User: The target is a bacterial methylated-DNA--[protein]-cysteine S-methyltransferase.

Target sequence: MTYSLSVPLYGVFKYKMNDKGLTDLEWLDGIKTEGDENDPLGLGDLLKRYFIGERINFGDIPIDYGNINSTYRRILEIVRSIPYGKVHTYSEIGEMIGKPRYARVVGNAMRINPCPIVIPCHRVIGKNGLGGYGFGIQKKLLLLKLEGVMVC

Starting binder: MKNKKPISADKLLAFLEALVNVSAELKKKGASKEEVVAFAEEKYRKLKKKRDLAKFGLSEEILGDIIAYVFDTELDKYAAADVSDLEKFF

Modelled complex:
Amino acid sequence: MTYSLSVPLYGVFKYKMNDKGLTDLEWLDGIKTEGDENDPLGLGDLLKRYFIGERINFGDIPIDYGNINSTYRRILEIVRSIPYGKVHTYSEIGEMIGKPRYARVVGNAMRINPCPIVIPCHRVIGKNGLGGYGFGIQKKLLLLKLEGVMVC
Amino acid sequence: MKNKKPISADKLLAFLEALVNVSAELKKKGASKEEVVAFAEEKYRKLKKKRDLAKFGLSEEILGDIIAYVFDTELDKYAAADVSDLEKFF
């Protein structure tokens, strides 16, 4: 099932769910949607509340990782555990899985993240800067500011 | 003047939608980014005087930053609306 949501100031979000949970989430340009936002997991309501600055924990949203390999799943699950308003570096995530040289692998896992925001890859930053973000660095900065993170 | 009534998430979202549409109108009429940001911050401050927003972390500063970003990126795509559309929130 495909759902969509328009959030004032932030744009349009399209997301899909199956019997196992959320499969993907897309942050799109544009300002209007005609999609259904009444999903069975209540994700649309959580996203709306998140974008007005409520401290939302998406950890109870089940995710179907599909064919994503076990190393990437493990990285994505560690990233899911990063609390609202906290950040880690790519190398710190690698250390958390017992792979201290895996910063590049962590970066690759962030690029293939199927469910941004719910899996908070925006909370993973570089040692000397924000790093990349699939929807652009300015959107990453906006999410971090919304969460009260001071980026130096 | 004592206890401000809380605002629902849905009503705050409706306010923000009206605010961005009015901001789009101001830009179409030639307002600068700084003027639109100041307008948005002023209207949000007016809402805060009437309603309790304490459970939402959207500050005037964050709102101003978001409006400035949207001004440079997506604001021209919003349906413009008259400033009177904000009156129902006050």

Model: All structures and binding changes discussed here are computed predictions, not laboratory measurements.

User: What does L13H+Y78L do to the binder?

Model: Binder Leu13 rests against target Lys48 and Ile52, while Tyr78 touches target Ile31 and hydrogen-bonds to the Leu9 backbone. Predicted affinity decreases sharply. His13 keeps both neighbors and bonds to the Lys48 backbone; Leu78 keeps only Ile31. A polar ring may suit Ile52 less than leucine does, though either edit could be responsible.

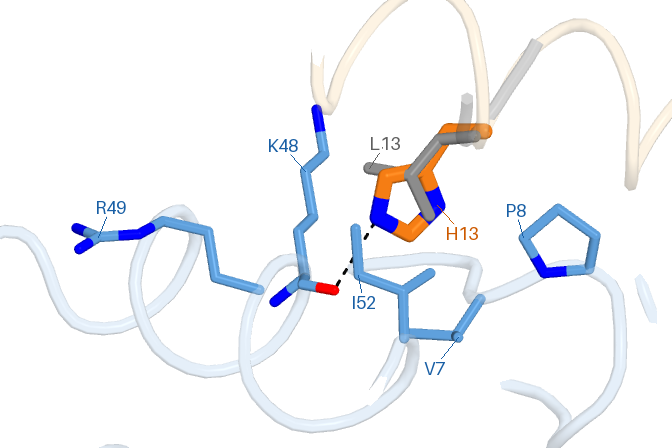
L13H near target Lys48 and Ile52, with the old side chain gray, the new one orange and target residues blue. Dashes in these pictures mark polar contacts in a single prediction; only those that persist from model to model count as bonds in the text.

User: How about D10I+L16M?

Model: Binder Asp10 grazes target Lys48, and Leu16 lies against target Leu9. The pair is computed to be unfavorable. Ile10 has no lasting contact, while Met16 still meets Leu9. Removing a negative charge near lysine, or adding a more flexible side chain, could be the cost.

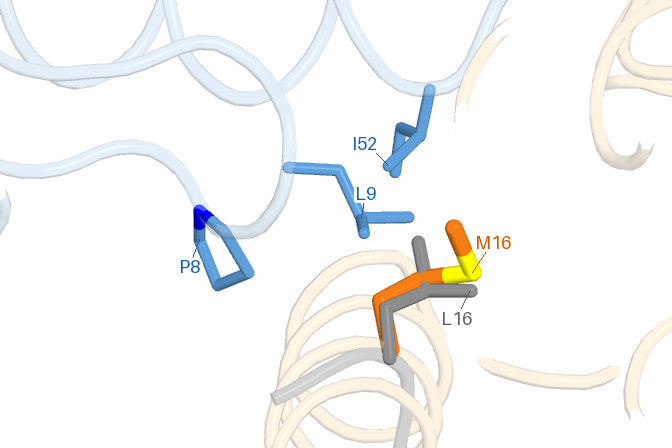
L16M beside target Pro8, Leu9 and Ile52.

User: What happens with F56Y+Y78G?

Model: Both are binder loop positions: Phe56 contacts target Ile52, and Tyr78 contacts target Leu9 and Ile31. Predicted affinity is essentially unchanged, so the parent sequence stays. Tyr56 keeps Ile52 and reaches target Glu54, whereas Gly78 makes no steady contact. Either Tyr78 is dispensable or gains elsewhere offset its loss.

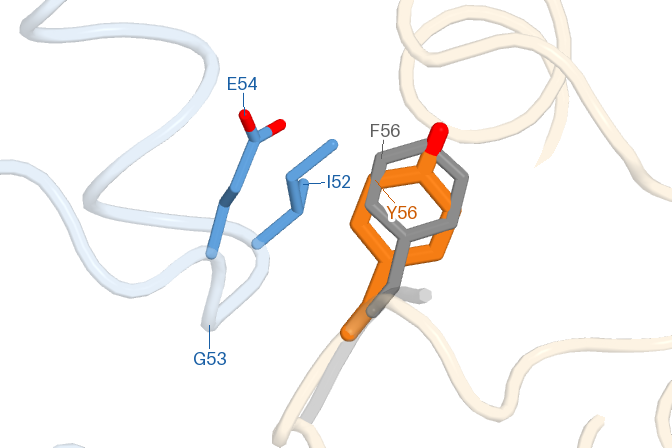
F56Y with target Ile52, Gly53 and Glu54.

User: And E17M+F56M+Y78L?

Model: Glu17, in the binder's first helix, leans on target Pro8; Phe56 meets target Ile52, and Tyr78 target Leu9 and Ile31. This candidate is computed to be strongly unfavorable. It cannot be placed reliably on the target, so there are no new contacts to explain why.

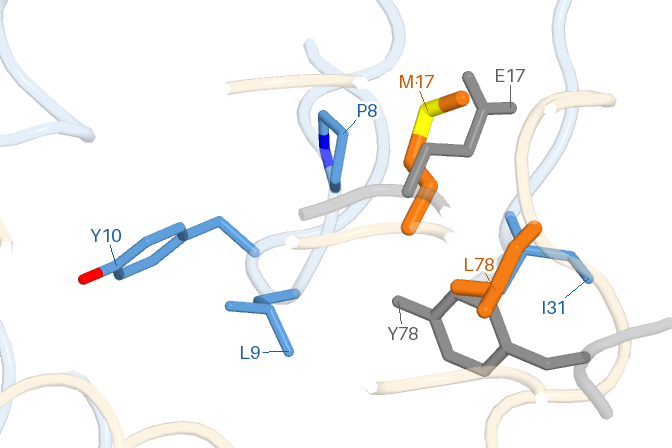
Y78L and E17M overlaid on the parent sequence's pose, with target Pro8, Leu9, Tyr10 and Ile31.

User: What about A9M+F56M?

Model: Binder Ala9 only brushes target Arg49 and Ile52, and Phe56 sits on that same isoleucine. Predicted affinity decreases greatly. Met9 contacts target Lys48, Arg49 and Ile52, but Met56 hardly reaches Ile52, and binder Tyr78 loses target Ile31. The extra contacts at position 9 may not make up for the missing aromatic ring.

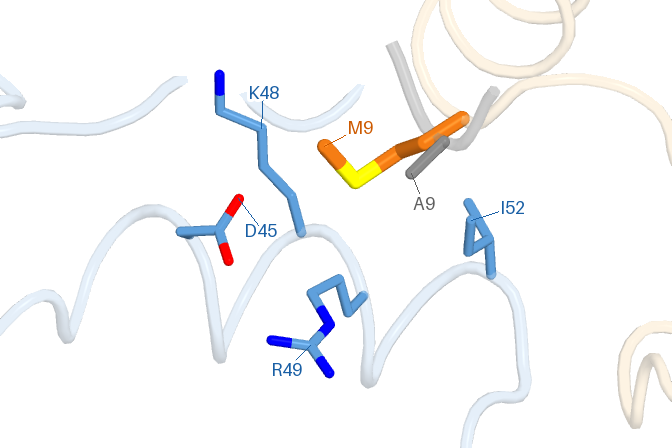
A9M near target Asp45, Lys48, Arg49 and Ile52.

User: How does L16E+E17H+K55R fare?

Model: Binder Leu16 and Glu17 contact target Leu9 and Pro8, respectively, while Lys55 skims target Glu54. There is a large decrease in predicted affinity, and no dependable bound arrangement emerges. Placing a charge against nonpolar Leu9 is a plausible cause, although that edit is not isolated.

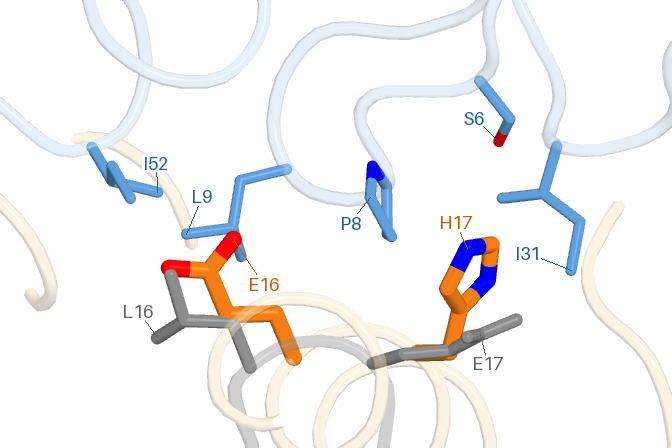
L16E and E17H near target Pro8, Leu9, Ile31 and Ile52.

User: What comes of L13Y+Y69R?

Model: Binder Leu13 touches target Lys48 and Ile52; Tyr69, in the third helix, lies against target Gln138 and Leu142. The candidate is computed to be unfavorable. Tyr13 adds target Val7, Pro8 and a bond to the Lys48 backbone. Arg69 bonds to the target's Leu9 backbone and forms a salt bridge with Asp29, while binder Tyr78 loses its Leu9 bond. These polar links may not repay the lost packing on Leu142.

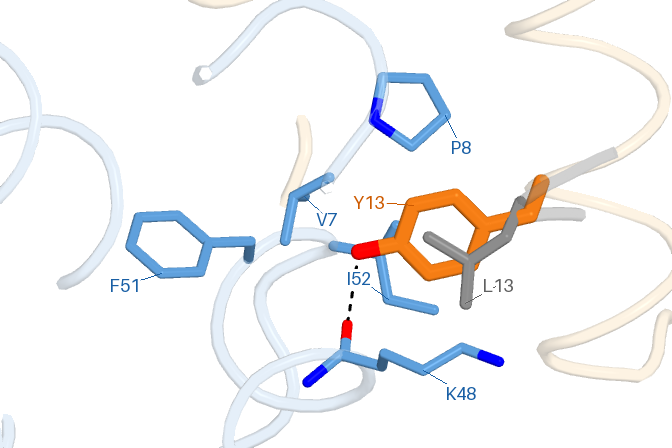
L13Y among target Val7, Pro8, Lys48, Phe51 and Ile52.

User: And E17V+F56V?

Model: Binder Glu17 meets target Pro8, and Phe56 meets target Ile52. Predicted affinity decreases. The valines retain those partners, but the backbone hydrogen bond between binder Gly57 and target Gly53 disappears. A short, branched residue at 56 may hold this loop less well than an aromatic one.

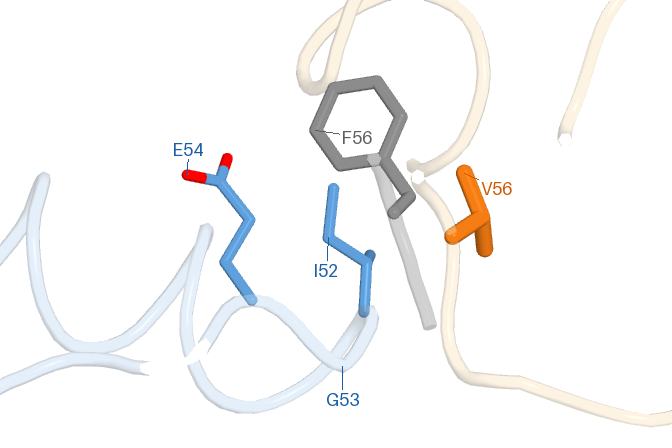
F56V beside target Ile52, Gly53 and Glu54.

User: What does L58F+Y78F do?

Model: Binder loop residue Leu58 lightly touches target Ile52 and Gly53, while Tyr78 engages target Leu9 and Ile31. Together the edits are computed to be unfavorable. Phe58 settles against target Tyr10 and Ile52, but Phe78, lacking the hydroxyl, has no stable contact. Glycine at 78 also loses those contacts without a net penalty, so the cause is unclear.

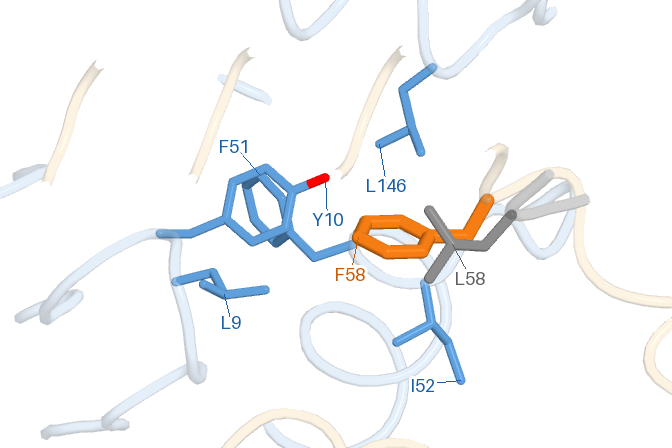
L58F with target Leu9, Tyr10, Phe51, Ile52 and Leu146.

User: How about V20E+I62D?

Model: Binder Val20 rests on target Leu9, and Ile62 just reaches target Lys145 and Leu146. Predicted affinity decreases steeply, leaving no trustworthy placement of the binder. Both edits put carboxylates near leucines, where shedding water is probably costly.

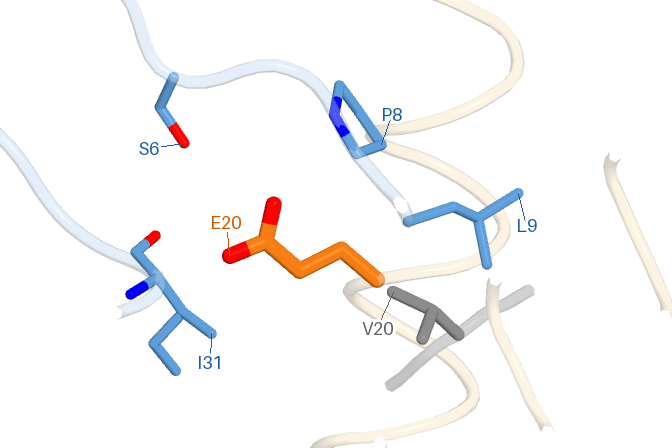
V20E superimposed on the parent sequence's pose, with target Ser6, Pro8, Leu9 and Ile31.

User: What happens with V70L+Y78I?

Model: Binder Val70 contacts target Leu9, whose backbone bonds to binder Tyr78. This pairing is computed to be unfavorable. Leu70 still meets Leu9, and Ile78 keeps tyrosine's contact with target Ile31 but not the hydrogen bond. The contacts do not settle which edit matters.

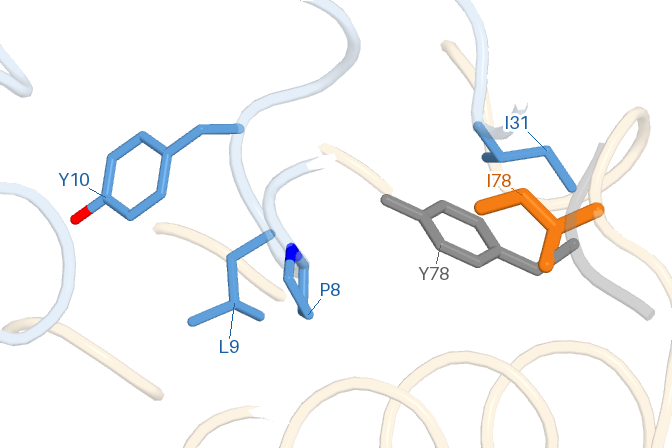
Y78I near target Pro8, Leu9, Tyr10 and Ile31.

User: And I66L+E74Q?

Model: In the binder's third helix, Ile66 nestles against target Leu9, Tyr10 and Leu142, while Glu74 sits near the like-charged target Asp29. Predicted affinity increases, and this candidate becomes the parent sequence. Leu66 keeps the same partners, and Gln74 hydrogen-bonds to the target's Gly30 backbone. Trading repulsion for a hydrogen bond is a likely benefit, though leucine's shape may contribute.

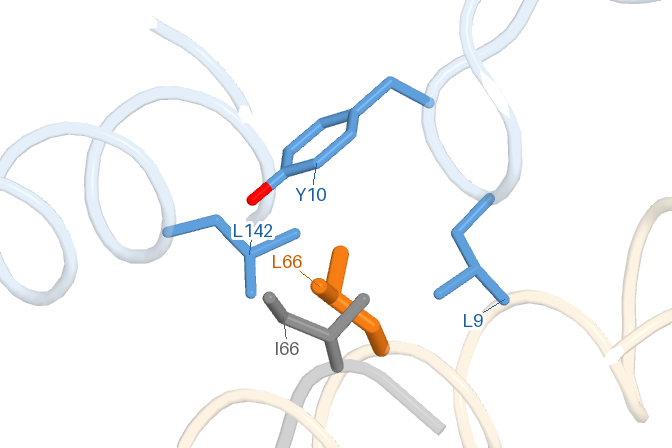
I66L against target Leu9, Tyr10 and Leu142.

User: What does V70Q+F71Y do from there?

Model: Binder Val70 touches target Leu9, while its neighbor Phe71 has no consistent target contact. The edits are computed to be favorable and join the parent sequence. Gln70 still lies against Leu9 and also hydrogen-bonds to its backbone; Tyr71 remains unengaged. Glutamine's ability to both pack and bond may explain the gain, but an indirect effect of Tyr71 is possible.

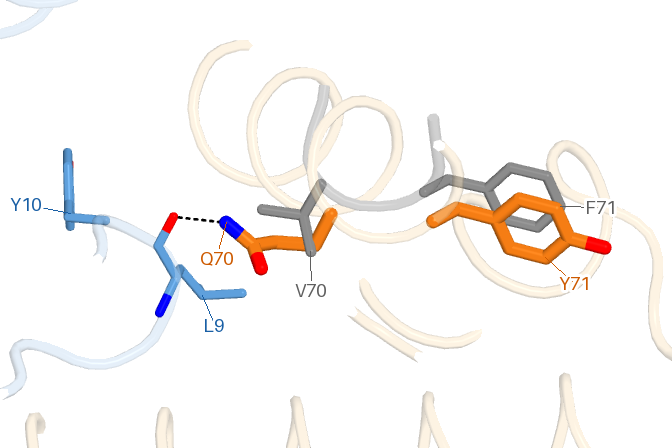
V70Q and F71Y with target Leu9 and Tyr10.

User: How does L58F+L66F fare?

Model: Binder Leu58 now rests on target Ile52, and Leu66 on target Leu9, Tyr10 and Leu142. Predicted affinity decreases sharply, so the parent sequence stands. Phe58 adds Leu9 and Tyr10, Phe66 keeps leucine's partners, and binder Lys55 loses target Glu54. Two bulky rings on the same patch may crowd each other.

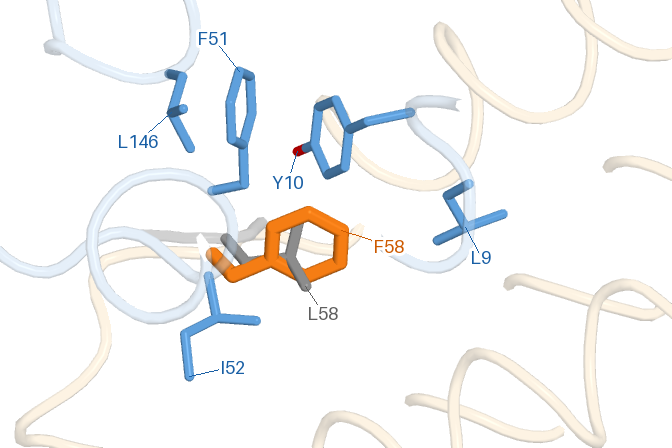
L58F near target Leu9, Tyr10, Phe51, Ile52 and Leu146.

User: What about F56Y+L58F+A79P?

Model: In the binder's loops, Phe56 contacts target Ile52 and Glu54, Leu58 contacts Ile52, and Ala79 has no steady partner. This combination is computed to be favorable and is carried forward. Tyr56 keeps both contacts, Phe58 adds target Tyr10, and Pro79 grazes target Ile31. Phe58 may fill space usefully when position 66 is leucine, and proline may stiffen its loop, but no edit can be credited alone.

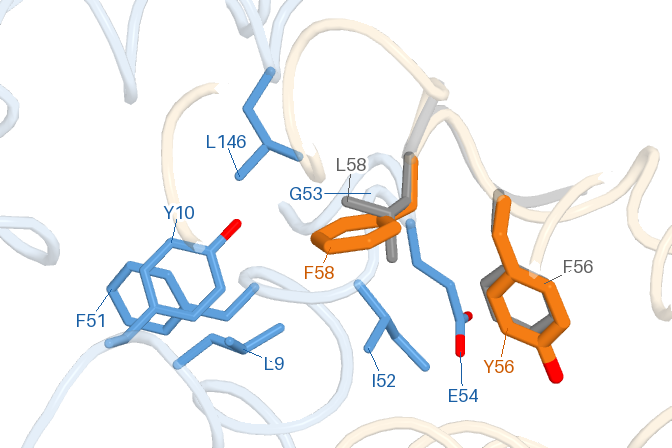
L58F and F56Y with target Leu9, Tyr10, Ile52 and Glu54.

User: Which design is best overall?

Model: The one carrying F56Y+L58F+I66L+V70Q+F71Y+E74Q+A79P. Its predicted affinity is far above that of the starting binder, and its interface is modelled with confidence.

Final binder: MKNKKPISADKLLAFLEALVNVSAELKKKGASKEEVVAFAEEKYRKLKKKRDLAKYGFSEEILGDLIAYQYDTQLDKYPAADVSDLEKFF

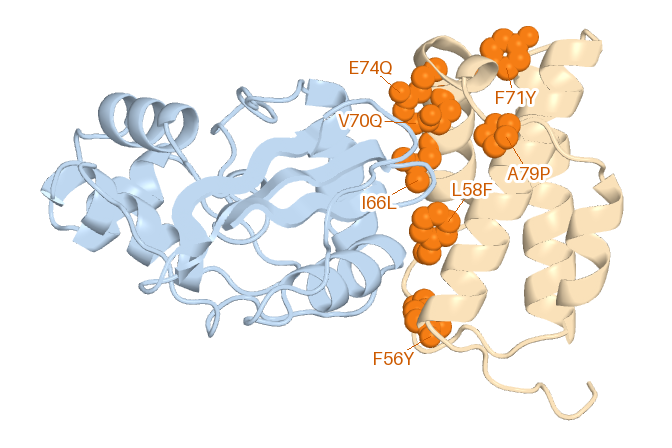
The whole final complex, with the target pale blue, the binder pale orange and side chains that differ from the start as orange spheres.

User: What does this target want from a binder?

Model: The predictions favor nonpolar cover for target Leu9, Tyr10 and Ile52. Binder Leu12 and Leu13 lie on Ile52, while Leu16, Val20 and Ile67 gather around Leu9. A medium aliphatic residue at binder position 66 spans target Leu9, Tyr10 and Leu142. In the binder's loop, they favor an aromatic residue at 56, with Gly57 bonded to the target's Gly53 backbone. Phenylalanine at 58 depends on context, since it also appears in unfavorable candidates.

Around that core, the predictions favor matched polar groups: neutral glutamines at binder positions 70 and 74 bond to the target backbone at Leu9 and Gly30, binder Tyr69 bonds to target Asp29, and binder Glu61 and Asp65 pair with target Lys145.

They disfavor acidic residues at binder positions 16, 20 and 62, and probably at 74, along with polar rings at 13, methionine or valine at 56, and phenylalanines at both 58 and 66. Every candidate combines edits, so these preferences are inferences, and extra contacts alone do not ensure higher predicted affinity.